Student: The target is a four-helix bundle protein from the Patescibacteria group: MQSFKELIVWQRAMELVREVYKASAKLPNTEMYGLTNQMRRCAVSIPSNIAEGRKRGTQRDFTQFLRIADGSAAELETQILLACDLYQVKEFERSKELLSEVQKMLGAIIRTFSLQAASYKLPARKKQHA

The starting binder is a nanobody, numbered sequentially along its chain: QLQLQESGPGLVKPSETLSLTCTVSGGSVSDKSSFWGWIRQPPGKGLEWIGHIYYNGSTLYEPSLENRVTISVDTSKNQFSLKLSSVTAADTAVYYCARVSYDDEFDHRGQGTLVTVSS

The two are predicted to dock like this:
């Protein structure tokens, strides 16, 4: 079984965690056990669930954990937007970029495992029964 | 326009290795915003994901196939390939190569090629 550490999405998620820790340190100390704590928990959950899903033995299990990671990414996105709105901090710009990249990668992998084809770019499939 | 074309033998004997190549035109297999993969559709069944290869050479395979599958890239020919070892009749399918871009909502795939595993 190949290591989850070789997955680009995991590597980007680890980088995102580092940036969230750096940016959230700029929030007021009154948020240490509030928004800051919540953001850091959500950020760590993303690569953690990618890694756990990769260790599972089926594509279905891996997809389940990728969807959990994707949910944590949406939660973190909301928390970053709240932090920026409440405190007008600009330290989250790199975090937003990485989060967007991670969300796109998760979506692409989940889409592939669900075998959903975007209808606009694929060659036409012909119904085959003859 | 990005185009993908599968090529390789349409008939493979049981226990042998299925080998397919995907030729990419109108794009590059080295594109950092894409990953390149193989899917298949067995007769009368839905699509099954086989695996992907990323621009840095990292691979991700369907766990049930992991021990039999190898995906590789040849950047000089702008191609990527599939090898599936120890085939049985269960591996008979239409095989498609595909490009998945994390910047694009739409996936691209080839026309597909039927590979039959038969004695």
């Amino acid at each position: 079984m190949q290591s989850f550490k070789e997955l680009i999405v995991w590597q980007r998620a680890m980088e995102l965690v580092r940036e969230v820790y750096k940016a959230s340190a700029k929030l007021p100390n009154t948020e240490m056990y509030g928004l800051t704590n919540q953001m850091r928990r959500c950020a760590v959950s993303i690569p953690s669930n990618i890694a756990e899903g990769r260790k599972r033995g089926t594509q279905r299990d891996f997809t389940q954990f990728l969807r959990i990671a994707d949910g944590s990414a949406a939660e973190l996105e909301t928390q970053i937007l709240l932090a920026c709105d409440l405190y007008q901090v600009k330290e989250f710009e790199r975090s937003k970029e990485l989060l967007s990249e991670v969300q796109k990668m998760l979506g692409a992998i989940i889409r592939t495992f669900s075998l959903q084809a975007a209808s606009y770019k694929l060659p036409a499939r012909k119904k085959q029964h003859a | 326009q990005l185009q993908l074309q599968e090529s390789g033998p349409g008939l493979v004997k049981p226990s042998e290795t299925l080998s397919l190549t995907c030729t990419v035109s109108g794009g590059s297999v080295s594109d950092k915003s894409s990953f390149w993969g193989w899917i298949r559709q067995p007769p009368g069944k839905g699509l099954e994901w086989i695996g992907h290869i990323y621009y840095n050479g990292s691979t991700l395979y369907e766990p049930s196939l992991e021990n039999r599958v190898t995906i590789s890239v040849d950047t000089s020919k702008n191609q990527f390939s599939l090898k599936l070892s120890s085939v049985t009749a269960a591996d008979t399918a239409v095989y498609y190569c595909a490009r998945v871009s994390y910047d694009d909502e739409f996936d691209h795939r080839g026309q597909g090629t039927l590979v039959t595993v038969s004695s």

How does it sit?

Tutor: Structures and changes in binding here are all predicted, not measured. The binder's CDR2 loop gathers around target Ile8, and its Leu60 rests against target Leu7, Arg54 and Phe62. Binder Phe35 and Trp49 lie along a target helix, while in CDR3, Asp103 and Asp107 form salt bridges with target Lys104 and Arg111. This design is our template, the best so far, on which edits are made.

Student: What does Thr59Tyr do? Binder Thr59 hydrogen-bonds to target Gln2.

Tutor: Predicted affinity is lower. No reliable pose emerges, so a poor fit for the larger ring is only a guess.

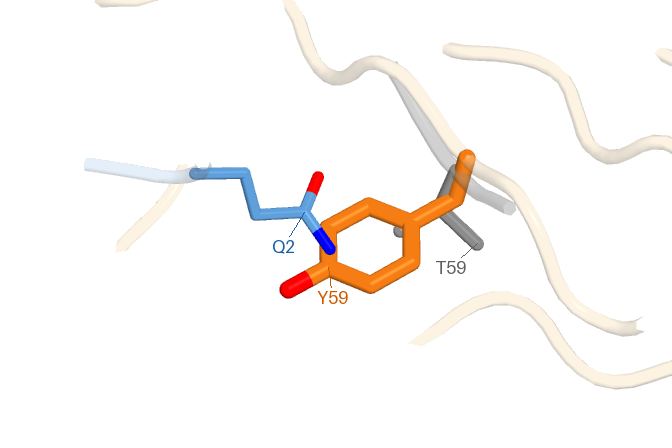
Thr59Tyr laid onto the earlier pose near target Gln2, with the old side chain gray, the new one orange and target residues blue. Each close-up shows one of several predicted models, with close polar atoms joined by dashes; a bond that most other predictions lack is treated as absent in the text.

Student: And Phe35Tyr/Tyr102Gln? Phe35 touches target Ala108 and Ile109, and Tyr102 touches target Lys104 and Met105.

Tutor: The pair scores below the template. Its placement is uncertain, and neither edit can be blamed alone.

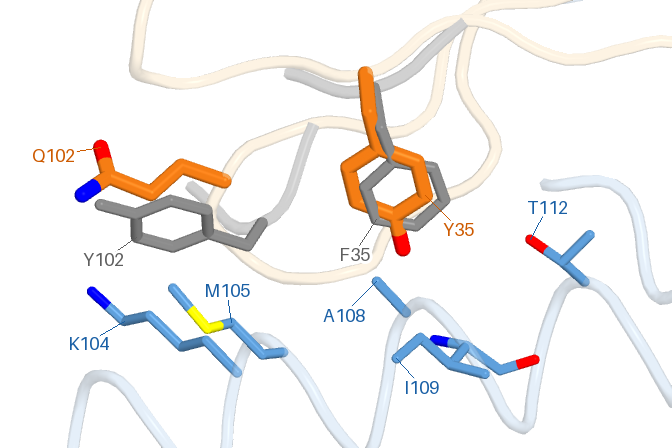
Phe35Tyr/Tyr102Gln laid onto the earlier pose, with target Lys104, Met105, Ala108 and Ile109.

Student: Binder His108 has no steady contact. What about His108Tyr?

Tutor: Predicted affinity is about the same, so the template stays. The tyrosine only grazes target Tyr120, and binder Leu60 gains a backbone hydrogen bond to target Gln2, apparently to little effect.

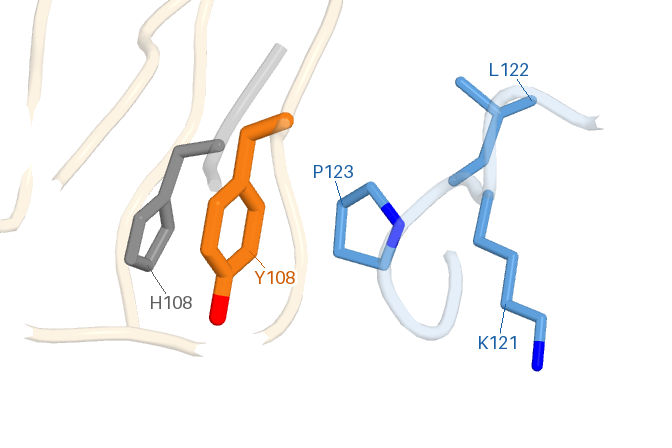
His108Tyr with target Lys121, Leu122 and Pro123.

Student: How does Leu60Glu/Tyr102Lys fare? Leu60 meets target Leu7, Arg54 and Phe62, and Tyr102 meets target Lys104 and Met105.

Tutor: It underperforms in silico, with no dependable pose. Charge in a largely greasy patch could be costly, as could lysine beside lysine.

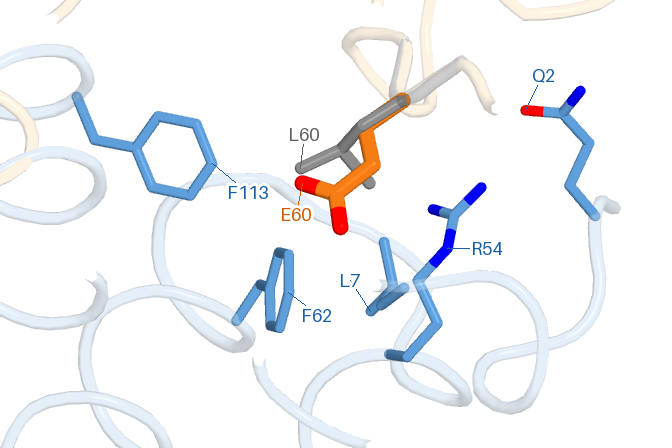
Leu60Glu laid onto the earlier pose, with target Leu7, Arg54 and Phe62.

Student: What about Thr59Pro/Leu60Ile, at target Gln2 and that same patch?

Tutor: It scores below the template and cannot be placed with confidence. Proline restricts the backbone and isoleucine branches close to it, so either might distort CDR2.

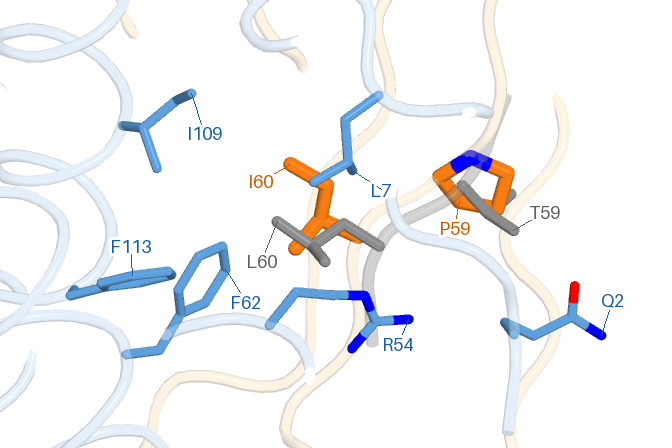
Thr59Pro/Leu60Ile with target Gln2, Leu7, Arg54 and Phe62.

Student: Leu60Ala/Glu105Gln changes that leucine along with a glutamate lacking steady contact. What happens?

Tutor: Predicted affinity is lower, and the pose is unresolved. Alanine may be too short to reach the patch, though the lost charge could also matter.

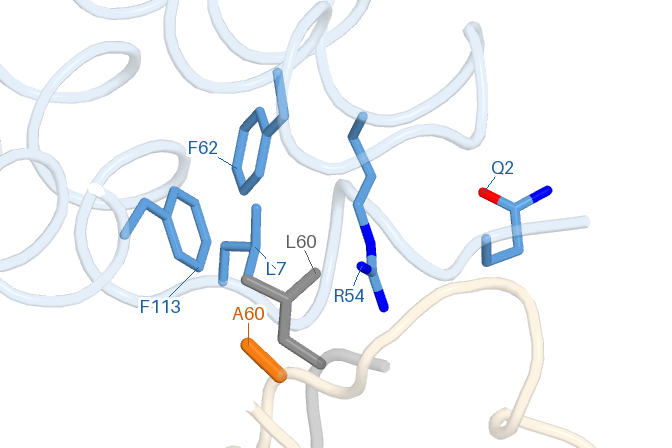
Leu60Ala with target Leu7, Arg54 and Phe62.

Student: And Leu60Gln/Phe106Trp, pairing the same leucine with a phenylalanine that has no steady partner?

Tutor: This round underperforms in silico, again without a trustworthy pose. Polar glutamine may suit the patch poorly, but its effect is not isolated.

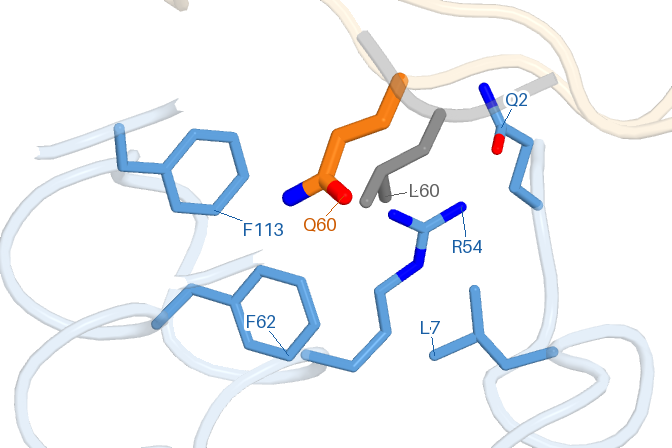
Leu60Gln with target Leu7, Arg54 and Phe62.

Student: What does Leu60Trp alone do at that patch?

Tutor: It scores below the template, with its placement in doubt. Tryptophan is hydrophobic but bulky, which suggests that leucine's size and shape matter too.

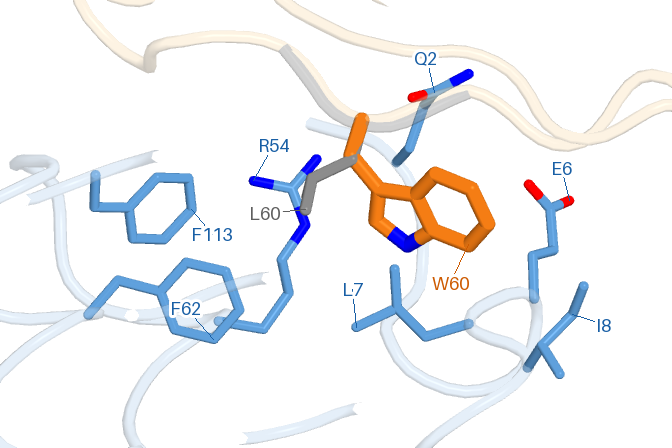
Leu60Trp laid onto the earlier pose, with target Leu7, Arg54, Phe62 and Phe113.

Student: What about Phe106Asp, where the old ring has no steady contact?

Tutor: Predicted affinity is higher, and this becomes the template. Aspartate has no steady partner either, so contacts don't explain the gain. Its negative charge may suit the region around target Lys121.

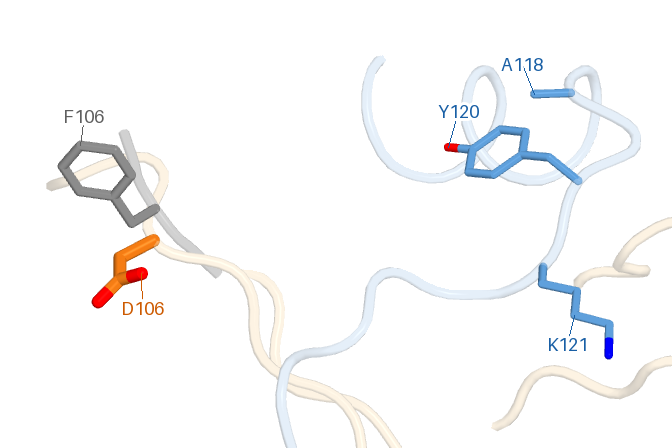
Phe106Asp with target Ala118, Tyr120 and Lys121.

Student: How about Tyr54Gln/His108Phe? Tyr54 rests on target Ile8, while His108 has no lasting contact.

Tutor: It scores far above the template, and both edits carry forward. Gln54 still touches target Ile8, while Phe108 and binder Asp106 settle against target Lys121. Binder Tyr102 also gains packing and a hydrogen bond with target Glu101. A nonpolar ring may suit lysine's hydrocarbon stem, but tyrosine at 108 makes little difference earlier, and neither edit earns the credit alone.

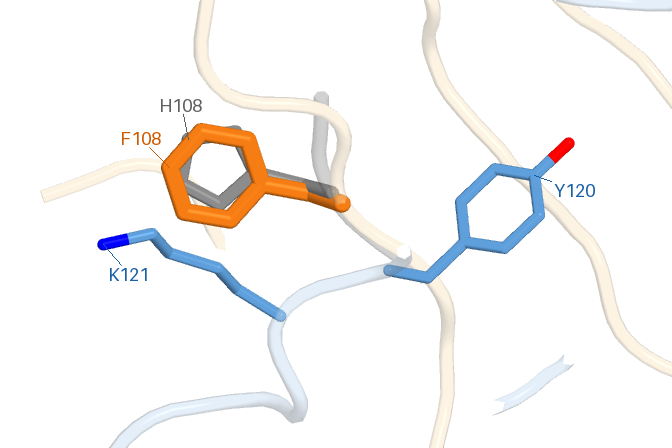
His108Phe, with the old binder laid onto the new pose, near target Tyr120 and Lys121.

Student: And Val100Ile/Asp107Thr? Val100 touches target Ala108. Asp107 now lies against target Arg111 and Tyr120, keeping its salt bridge and bonding backbone to backbone with target Lys121.

Tutor: The pair underperforms in silico. Ile100 only brushes target Ala108, Arg111 and Thr112, and Thr107 retains just target Tyr120. Binder Tyr102 loses target Glu101. The missing salt bridge is a plausible cause, though the larger isoleucine may contribute.

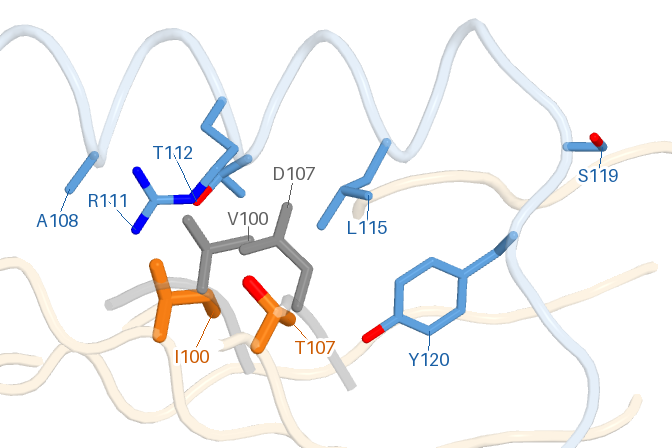
Val100Ile/Asp107Thr with target Ala108, Arg111, Thr112 and Tyr120.

Student: What of Gln54Ile/Asp107Gln, which changes a contact with target Ile8 and that same aspartate?

Tutor: Predicted affinity is far lower. Ile54 hardly reaches target Ile8, and Gln107 skims target Arg111 and Ser119. Binder Asn56 loses target Ile8, and hydrogen bonds to target Glu6 and Glu101 disappear, although binder Trp49 picks up target Gln59. Both loops seem to loosen, and again neutralizing position 107 accompanies a loss.

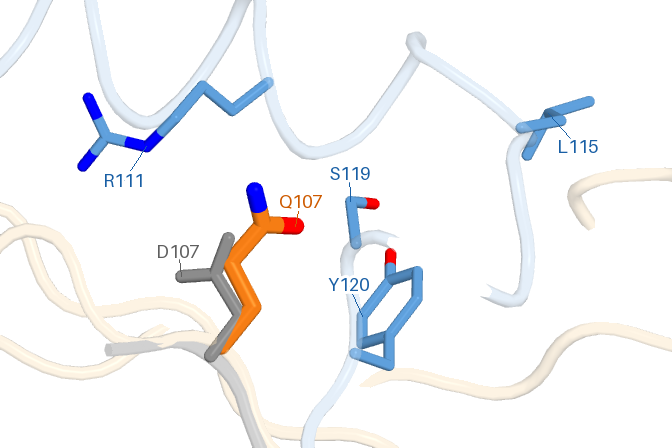
Asp107Gln with target Arg111, Ser119 and Tyr120.

Student: What about Phe35Tyr/Thr59Tyr? Phe35 touches target Ala108 and Ile109, and Thr59 has no steady contact in this template.

Tutor: It outperforms the template in silico and replaces it. Tyr35 keeps both contacts, and Tyr59 lies against target Gln2 with a backbone hydrogen bond, while binder Tyr102 loses its packing on target Glu101. Both edits appear in earlier losing rounds, Thr59Tyr by itself, so context seems to matter. Perhaps replacing Thr59 costs less once it has no hydrogen bond to give up.

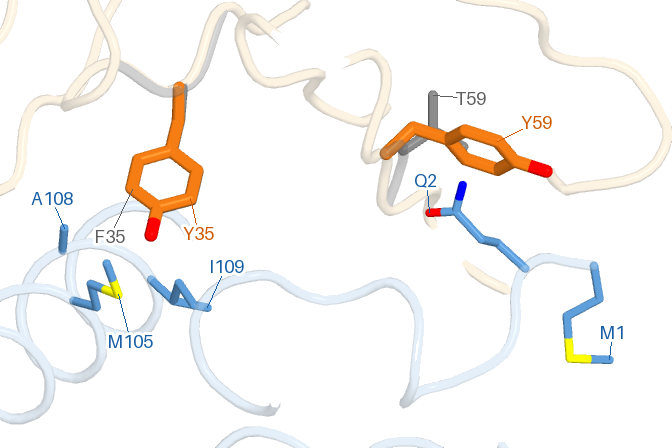
Phe35Tyr/Thr59Tyr with target Gln2, Ala108 and Ile109.

Student: And Tyr35Ile/Phe108Trp? Tyr35 covers target Ala108 and Ile109, and Phe108 meets target Lys121.

Tutor: It scores below the template. Trp108 spreads across target Lys121, Leu122 and Pro123, and contacts appear elsewhere, but Ile35 keeps only target Ala108. The binder also loses its salt bridge to target Lys104, its hydrogen bond to Glu101 and Asp107's packing on Arg111. Extra contact with the target's tail may not repay those losses along the helix.

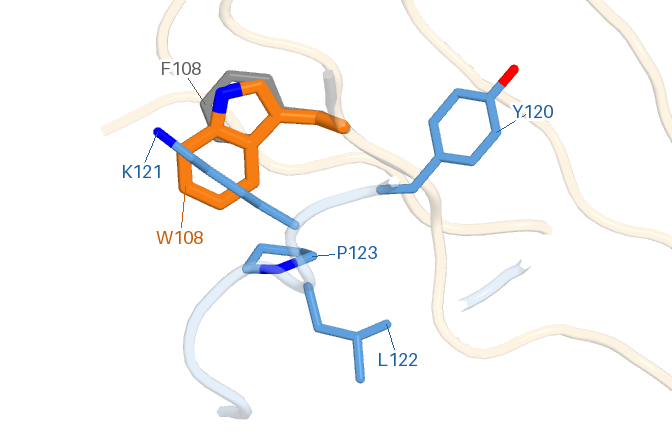
Phe108Trp with target Tyr120, Lys121, Leu122 and Pro123.

Student: What does Asp106Phe do? Asp106 now both touches target Lys121 and forms a salt bridge with it.

Tutor: Predicted affinity is lower. Phenylalanine still touches the lysine but cannot pair with its charge. Packing grows at target Arg111 and Thr112, while contacts with target Gln59, Tyr120 and Pro123 drop away. Single edits in both directions favor aspartate, probably for its charge.

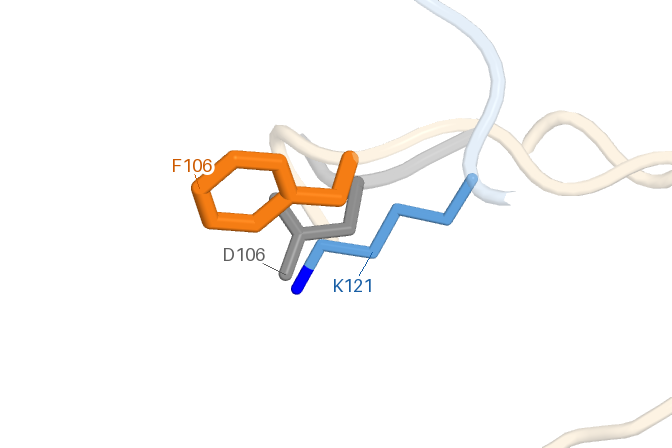
Asp106Phe with target Lys121.

Student: Which design is best overall?

Tutor: The one carrying Phe35Tyr/Tyr54Gln/Thr59Tyr/Phe106Asp/His108Phe, which scores far above the start and has a confidently predicted interface: QLQLQESGPGLVKPSETLSLTCTVSGGSVSDKSSYWGWIRQPPGKGLEWIGHIQYNGSYLYEPSLENRVTISVDTSKNQFSLKLSSVTAADTAVYYCARVSYDDEDDFRGQGTLVTVSS

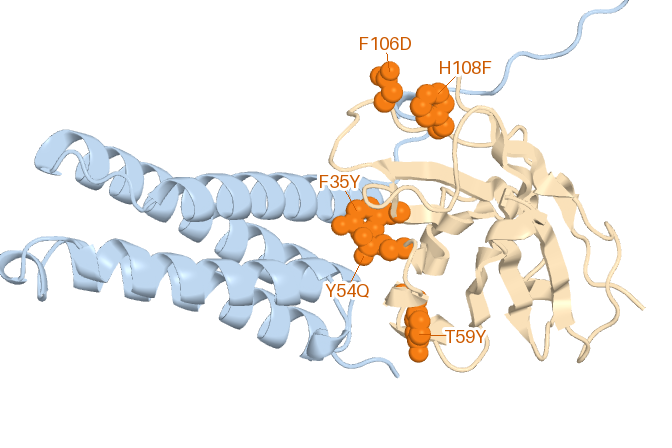
The final complex, with the target pale blue, the binder pale orange and side chains that differ from the start as orange spheres.

Student: So what does this target want from a binder?

Tutor: The predictions favor an acidic CDR3, with binder Asp103, Asp106 and Asp107 facing target Lys104, Lys121 and Arg111 respectively. They also favor leucine at binder position 60, against target Arg54 and Phe62.

Aromatic rings supply further packing: binder Tyr35 on target Ala108 and Ile109, Tyr59 on Gln2, Tyr102 on Lys104 and Met105, and Phe108 on Lys121. Binder Gln54 sits at target Ile8, and Val100 at target Ala108. Support for these choices comes from paired edits, so it is less certain. The binder's framework Leu47 and Trp49 also carry the interface but are untested.

The predictions argue against replacing binder Leu60, removing the charge at 106 or 107, or trading contacts along the target's helix for more bulk against its tail.